# Reading the interface between a minibinder and an AraC family regulator

The starting design is an 86-residue minibinder that lays its third and fourth helices against a mostly helical surface of its target, an AraC family transcriptional regulator from the Enterobacter cloacae complex. Every structure and outcome here is computed, not measured.

Target sequence: MQIQAWIKANCASDISMQNLADMAGMSLRNFNRRFKNATDMSPLQYLLTARIELAMNMLQSTNLCIQEIANAVGYQDIAHFNRQFKHKTTVSPGDYRKTVRAKMFSA

Starting design: MKAELKAEPRAKLKAELKADLKELKKKEKNPDKKLFYDELIDAVEDLDEEEQKEYRKIAEQLFDDKEEIEAVKKVYKKVKAAIKNQ

Here is the predicted structure of the unmutated complex.
Amino acid sequence: MQIQAWIKANCASDISMQNLADMAGMSLRNFNRRFKNATDMSPLQYLLTARIELAMNMLQSTNLCIQEIANAVGYQDIAHFNRQFKHKTTVSPGDYRKTVRAKMFSA
Amino acid sequence: MKAELKAEPRAKLKAELKADLKELKKKEKNPDKKLFYDELIDAVEDLDEEEQKEYRKIAEQLFDDKEEIEAVKKVYKKVKAAIKNQ
């Protein structure tokens, strides 16, 4: 489904559920049901997951500070980003970065 | 004598829930919370218990302000009542 890829590519942007449904060529109700049936997630859950996954990649591949990464993936409030990140990954963004950097040196 | 039992039509209760959620969305500045309200407004149409439990979990993770959490809990109280009257 092209909508999943679009959400991943645009997860930092201001997204409208109606626009996603329009892109899929269906009503909002049908879109939400079909999206959940296809992904086991609501479109919002998918978006939030995509943002944290993007943040994980940026923590590994860049030297941007945590606030810059939070902003880059669509969070304006760093405390909220930290809570969402820890909820998804069980560790703080800083601890995650330390872990992936330690692994790079061992390889 | 009698309990004050209001037998509201289900369509009227759904419309009231949607109106409450639209009002919360109007006041909201965070685009993710706006998206949550859009999904919940749509979900009120079916009033599926398992779907509502999933949205409650999303709300508990997404909203961290006590006032916001209480407003969402008030809506969920009405949703639970509506499900019971199905």
């Amino acid at each position: 489904m092209q909508i999943q890829a679009w959400i991943k590519a645009n997860c930092a942007s201001d997204i409208s559920m109606q626009n996603l449904a329009d892109m899929a060529g269906m009503s909002l109700r049908n879109f939400n049901r079909r999206f959940k049936n296809a992904t086991d997630m609501s479109p919002l859950q998918y978006l939030l997951t995509a943002r944290i996954e993007l943040a994980m990649n940026m923590l590994q591949s860049t030297n941007l500070c945590i606030q810059e990464i939070a902003n880059a993936v669509g969070y304006q409030d760093i405390a909220h980003f930290n809570r969402q990140f820890k909820h998804k990954t069980t560790v703080s963004p800083g601890d995650y970065r330390k872990t992936v950097r330690a692994k790079m040196f061992s390889a | 004598m009698k309990a004050e039992l209001k037998a509201e039509p289900r369509a009227k209760l759904k419309a009231e829930l949607k109106a409450d959620l639209k009002e919360l969305k109007k006041k909201e500045k965070n685009p993710d919370k706006k998206l949550f309200y859009d999904e919940l407004i749509d979900a009120v149409e079916d009033l599926d218990e398992e779907e509502q439990k999933e949205y409650r979990k999303i709300a508990e993770q997404l909203f961290d302000d006590k006032e916001e959490i209480e407003a969402v809990k008030k809506v969920y109280k009405k949703v639970k009542a509506a499900i019971k009257n199905q």

On the binder's third helix, L35 and F36 meet a hydrophobic patch around target L44. Binder E39 and D42 make hydrogen bonds nearby, while binder D32 and D46 form salt bridges with target R51 and R33. From the fourth helix and the following loop, binder I58, Q61 and D64 reach target Q45, H87 and R83, respectively.

Each round makes a substitution in the current lead, the best binder design so far.

## K33->F

Is the K33->F variant likely to gain or lose affinity for the target?

It is predicted to gain affinity, and it becomes the current lead. The lysine, on the third helix, has no lasting partner, whereas phenylalanine rests against target H80. Contact between the rings plausibly explains the gain. Elsewhere, binder Q61 and F63 gain backbone hydrogen bonds to target R83, while binder D64 loses its packing against that arginine.

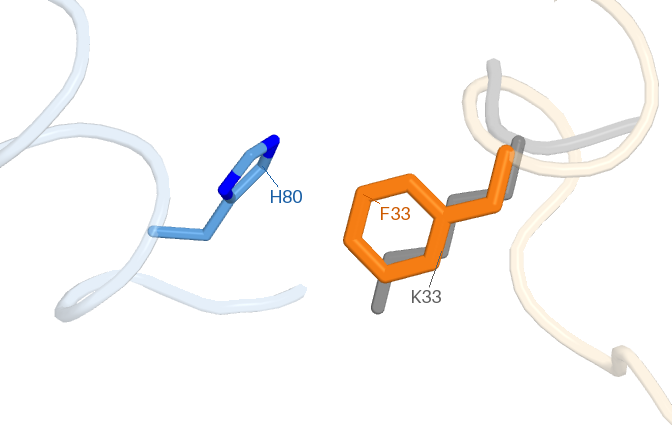
K33->F beside target H80, with the old side chain gray, the new one orange and the target residue blue. Only one of the repeated predictions is pictured each time, with dashes for its possible hydrogen bonds; the text goes by what most predictions agree on, which may be fewer bonds.

## D42->A

Is the design a worse binder after D42->A?

No, it is predicted to bind about the same, and the current lead keeps D42. This third-helix aspartate touches target L28 and R29 and hydrogen-bonds to target N32. Alanine retains only the L28 contact. The lost interactions may be worth little, or may be offset as binder D32 settles against target L48.

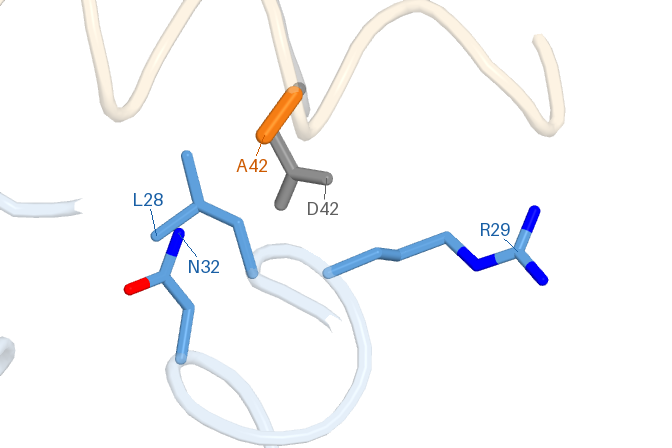
D42->A with target L28, R29 and N32.

## L35->W

What is the expected effect of L35->W on binding?

It is expected to diminish binding greatly, so it is dropped. Leucine, on the third helix, nestles against target S16, M17 and L44. With tryptophan, the binder cannot be placed reliably, which suggests that the double ring is too bulky for this patch.

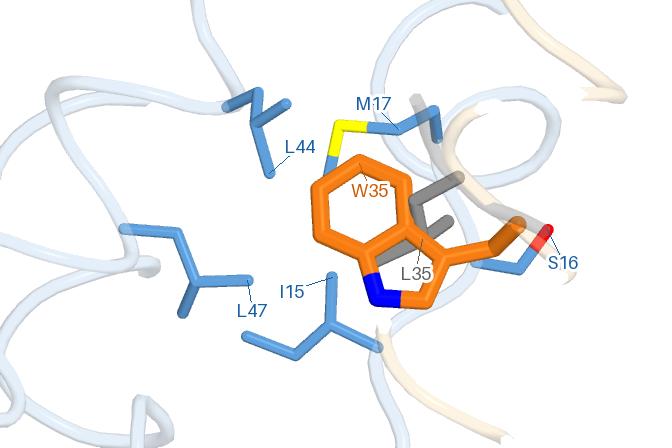
L35->W with target I15, S16, M17, L44 and L47.

## E39->M

Is binding preserved in the E39->M variant?

No, predicted binding is sharply reduced, and E39 stays. From the middle of the third helix, glutamate hydrogen-bonds to target S42 and the backbone of target L44. Methionine cannot replace a carboxylate in those bonds, which may be why the variant has no dependable position on the target.

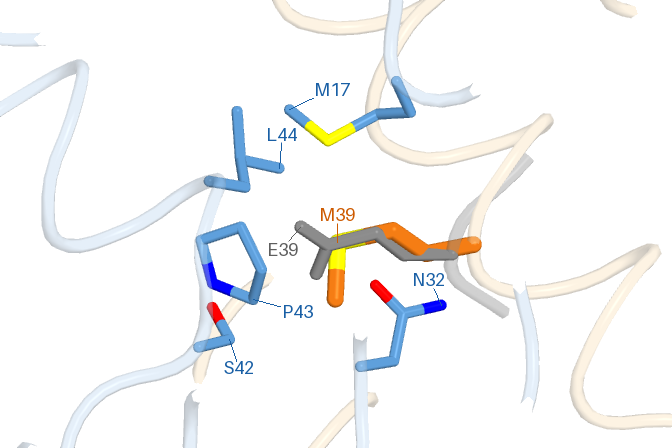
E39->M with target M17, N32, S42, P43 and L44.

## F33->Y

Does the F33->Y variant bind less or more avidly than the current lead?

About equally avidly, by prediction, so F33 remains. Tyrosine lies against target H80 just as phenylalanine does. The ring appears to be the useful part, with the added hydroxyl making little difference.

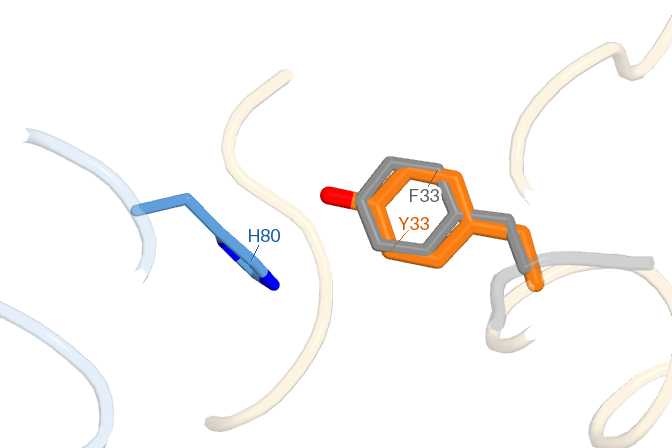
F33->Y beside target H80.

## L35->M

Is affinity likely to rise or fall with L35->M?

It is predicted to rise, and the current lead becomes K33->F/L35->M. Methionine keeps leucine's contacts with target M17 and L44 but gives up target S16. Binder P31 now meets target D14, and binder D42 gains a backbone hydrogen bond with target R29. A flexible, unbranched side chain may let the whole helix seat more comfortably.

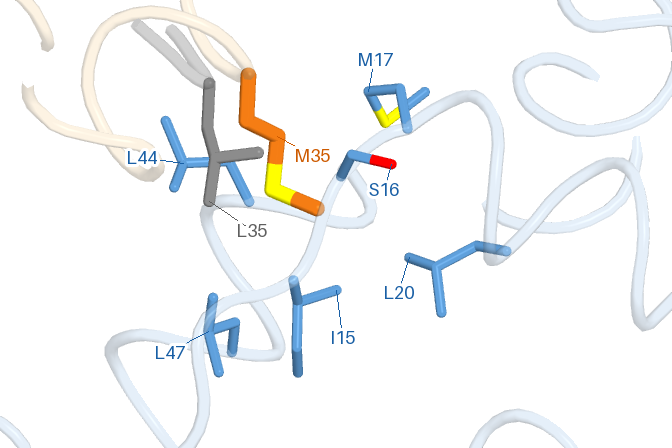
L35->M with target I15, S16, M17, L20, L44 and L47.

## I58->T

Does I58->T make a worse binder than the current lead?

Yes, it is predicted to bind worse and is set aside. Isoleucine, on the fourth helix, leans on target Q45, which the smaller, more polar threonine only grazes. The loss of nonpolar contact is the likely cost.

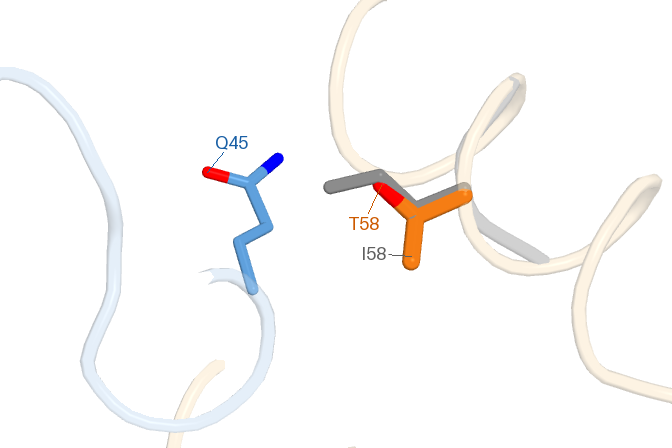
I58->T beside target Q45.

## E45->F

How is E45->F expected to affect binding?

It is expected to weaken binding severely, and E45 is retained. This third-helix glutamate lies along target R29, placing a negative side chain by a positive one. With phenylalanine, no trustworthy arrangement of the complex emerges, perhaps because a neutral ring forfeits that charge match.

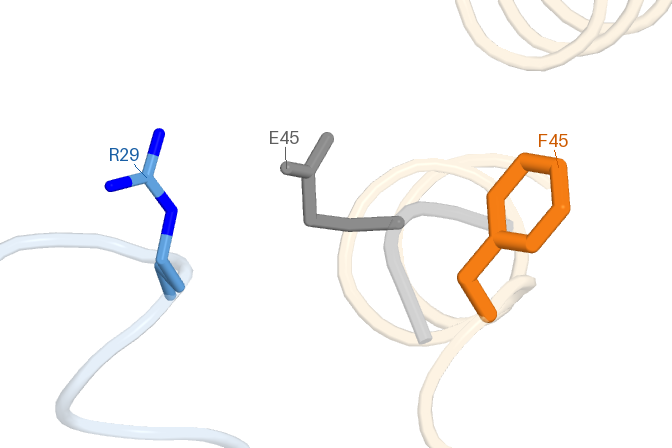
E45->F beside target R29.

## F36->M

Does binding hold up after F36->M?

No, computed binding falls steeply, so F36 stays. The third-helix phenylalanine presses against target L44, and with methionine the binder's placement becomes uncertain. Both side chains are hydrophobic, so the ring's breadth or rigidity may be what matters.

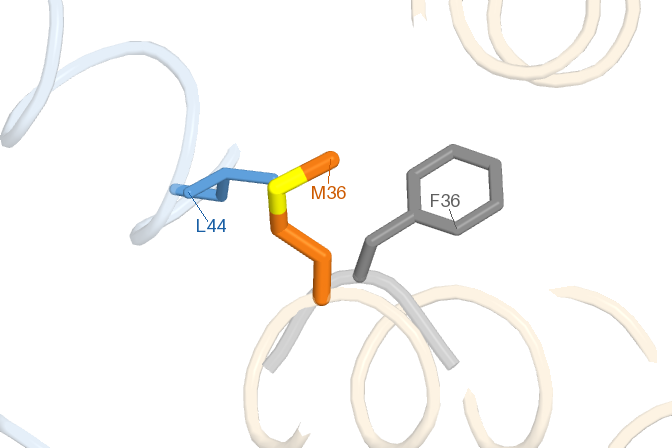
F36->M beside target L44, with the variant laid onto the earlier design's pose.

## E45->D

Is the target bound less or more avidly after E45->D?

Less avidly, according to the prediction, and the substitution is dropped. Aspartate keeps the charge but is one carbon shorter, and it loses glutamate's contact with target R29 without finding another steady partner. Reach therefore seems to count here.

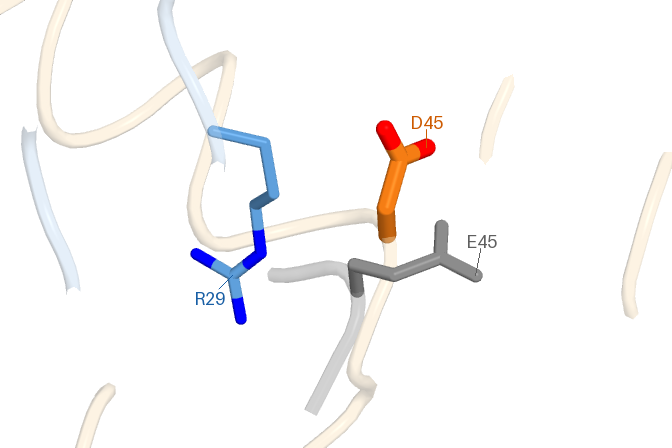
E45->D beside target R29.

## E60->Q

Is the E60->Q variant likely to gain or lose affinity?

It is predicted to lose a great deal, so E60 remains. This fourth-helix glutamate only brushes target R83, yet its neutral counterpart leaves the binding mode unresolved. So faint a contact does not explain so large an effect.

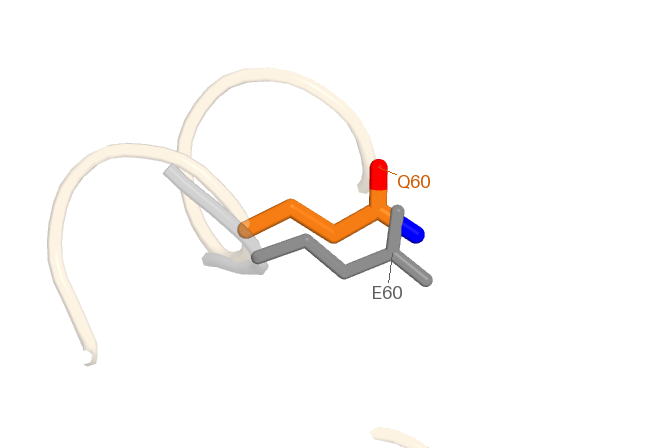
E60->Q, with the variant laid onto the earlier design's pose and no target residue close enough to draw.

## I58->F

Is the design a worse binder after I58->F?

No, it is predicted to bind better, and the current lead becomes K33->F/L35->M/I58->F. Where isoleucine meets only target Q45, phenylalanine also covers target L44 and L48, and binder Q61 gains a hydrogen bond to target Q84. Taken with the threonine round, this suggests that the position rewards a side chain large enough to reach the target's leucines.

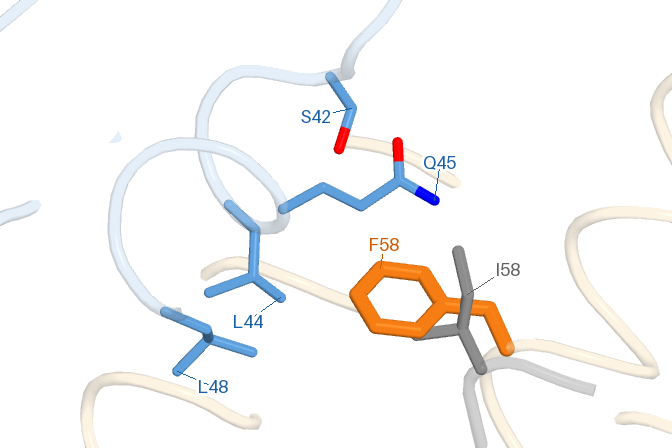
I58->F with target S42, L44, Q45 and L48.

## E45->K

What is E45->K expected to do to binding?

It is expected to diminish binding drastically and is not kept. Lysine puts a positive charge where glutamate meets target R29, and the complex is no longer modelled with confidence. Repulsion is a reasonable inference. Together, the substitutions here point to a need for both negative charge and length.

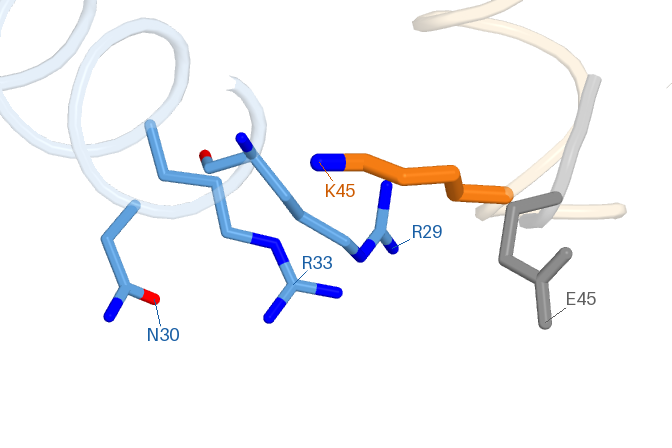
E45->K with target R29, N30 and R33, the variant laid onto the earlier design's pose.

## M35->F

Is binding preserved with M35->F?

No, it is predicted to be much reduced, and M35 stays. In the current lead, methionine fits among target M17, P43 and L44, whereas the phenylalanine variant finds no convincing fit. As with tryptophan, a rigid aromatic side chain seems ill suited to a space that accepts leucine and favors methionine.

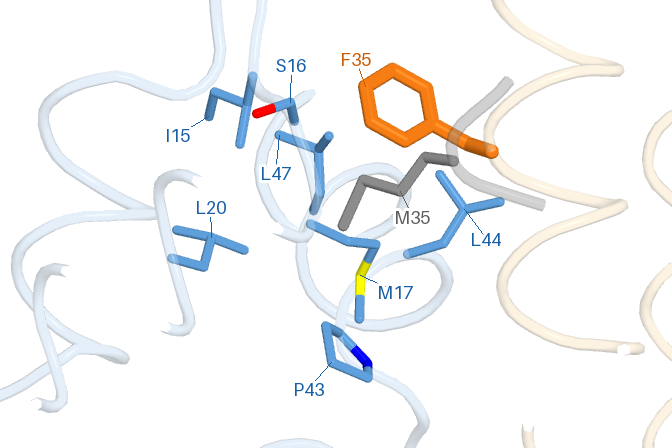
M35->F amid target residues including M17, P43 and L44, with the variant laid onto the earlier design's pose.

## D32->T

Does the D32->T variant bind less or more avidly than the current lead?

Far less avidly, by prediction, so D32 is retained. Near the start of the third helix, aspartate forms a salt bridge with target R51. Neutral threonine cannot supply that pairing, which may explain why the binder's position is left in doubt.

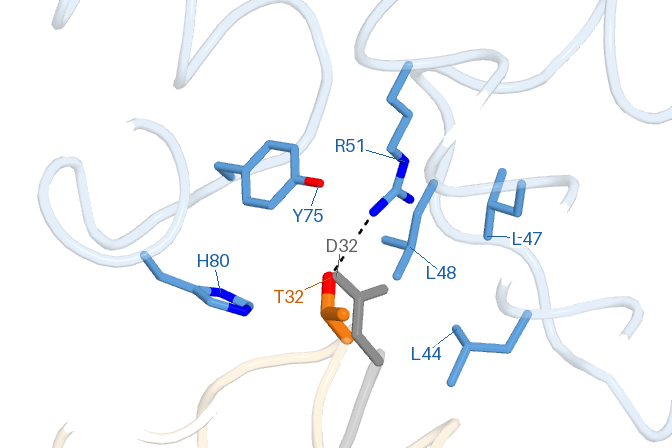
D32->T with target L44, L47, L48, R51, Y75 and H80.

## D64->Q

Is D64->Q likely to raise or lower affinity?

It is predicted to lower affinity, and D64 stays. This loop aspartate hydrogen-bonds to target H80 and forms a salt bridge with target R83, though it sits near the like charge of target D77. Glutamine simply rests against R83. Binder Q61 and F63 lose backbone hydrogen bonds to target R83, and Q61 also loses its backbone bond to target Q84. These losses apparently outweigh both the relief of repulsion and a new hydrogen bond from binder D32 to target H80.

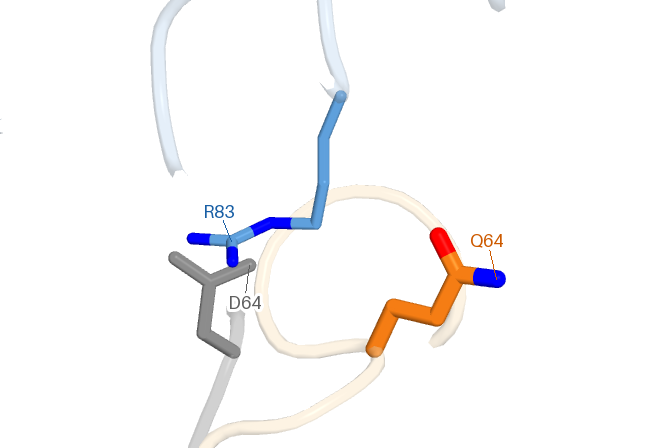
D64->Q beside target R83, with the old binder laid onto the new pose.

## F36->L

Does F36->L make a worse binder than the current lead?

Yes, it is predicted to bind far worse, and F36 is kept. With leucine replacing the ring that meets target L44, the binder has no reliable placement. This echoes the methionine round and supports the idea that hydrophobicity alone is insufficient here.

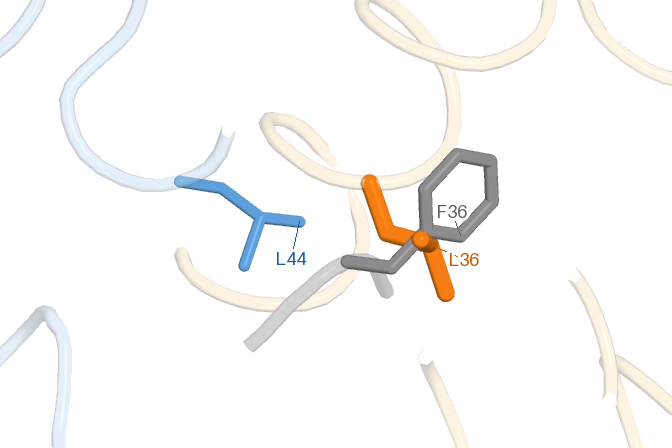
F36->L beside target L44.

## The resulting design

Which design comes out best?

It is K33->F/L35->M/I58->F, which is predicted to bind far better than the starting design and has a confidently modelled interface.

Final sequence: MKAELKAEPRAKLKAELKADLKELKKKEKNPDFKMFYDELIDAVEDLDEEEQKEYRKFAEQLFDDKEEIEAVKKVYKKVKAAIKNQ

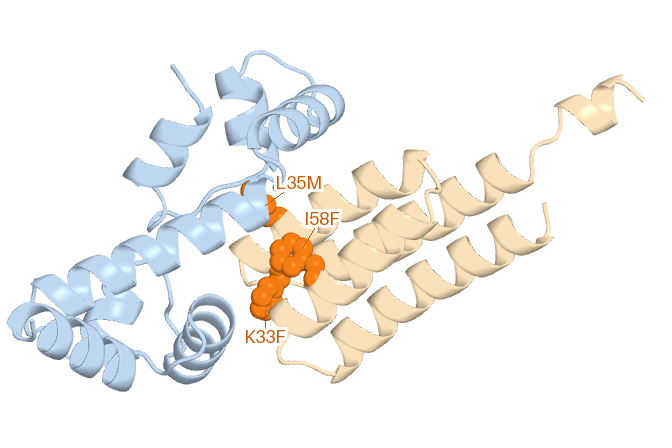
The whole final complex, with the target pale blue, the binder pale orange and the side chains of K33->F/L35->M/I58->F as orange spheres.

## What does this target want from a binder?

The predictions favor closely fitted hydrophobic side chains around target L44: flexible methionine at binder position 35, and phenylalanine at 36 and 58. They also favor a ring at binder position 33 against target H80, where phenylalanine and tyrosine serve about equally.

Around that center, they favor acidic residues: binder D32 for target R51, binder E39 for target S42 and the L44 backbone, binder E45 for target R29, and binder D64 for target H80 and R83. Binder E60 also appears worth keeping, for reasons the contacts leave unclear, while binder position 42 tolerates alanine.

On the binder, the predictions argue against aromatic bulk at 35, aliphatic replacements at 36, a small polar residue at 58, a shorter side chain at 45, and giving up the negative charge at 32, 39, 45, 60 or 64.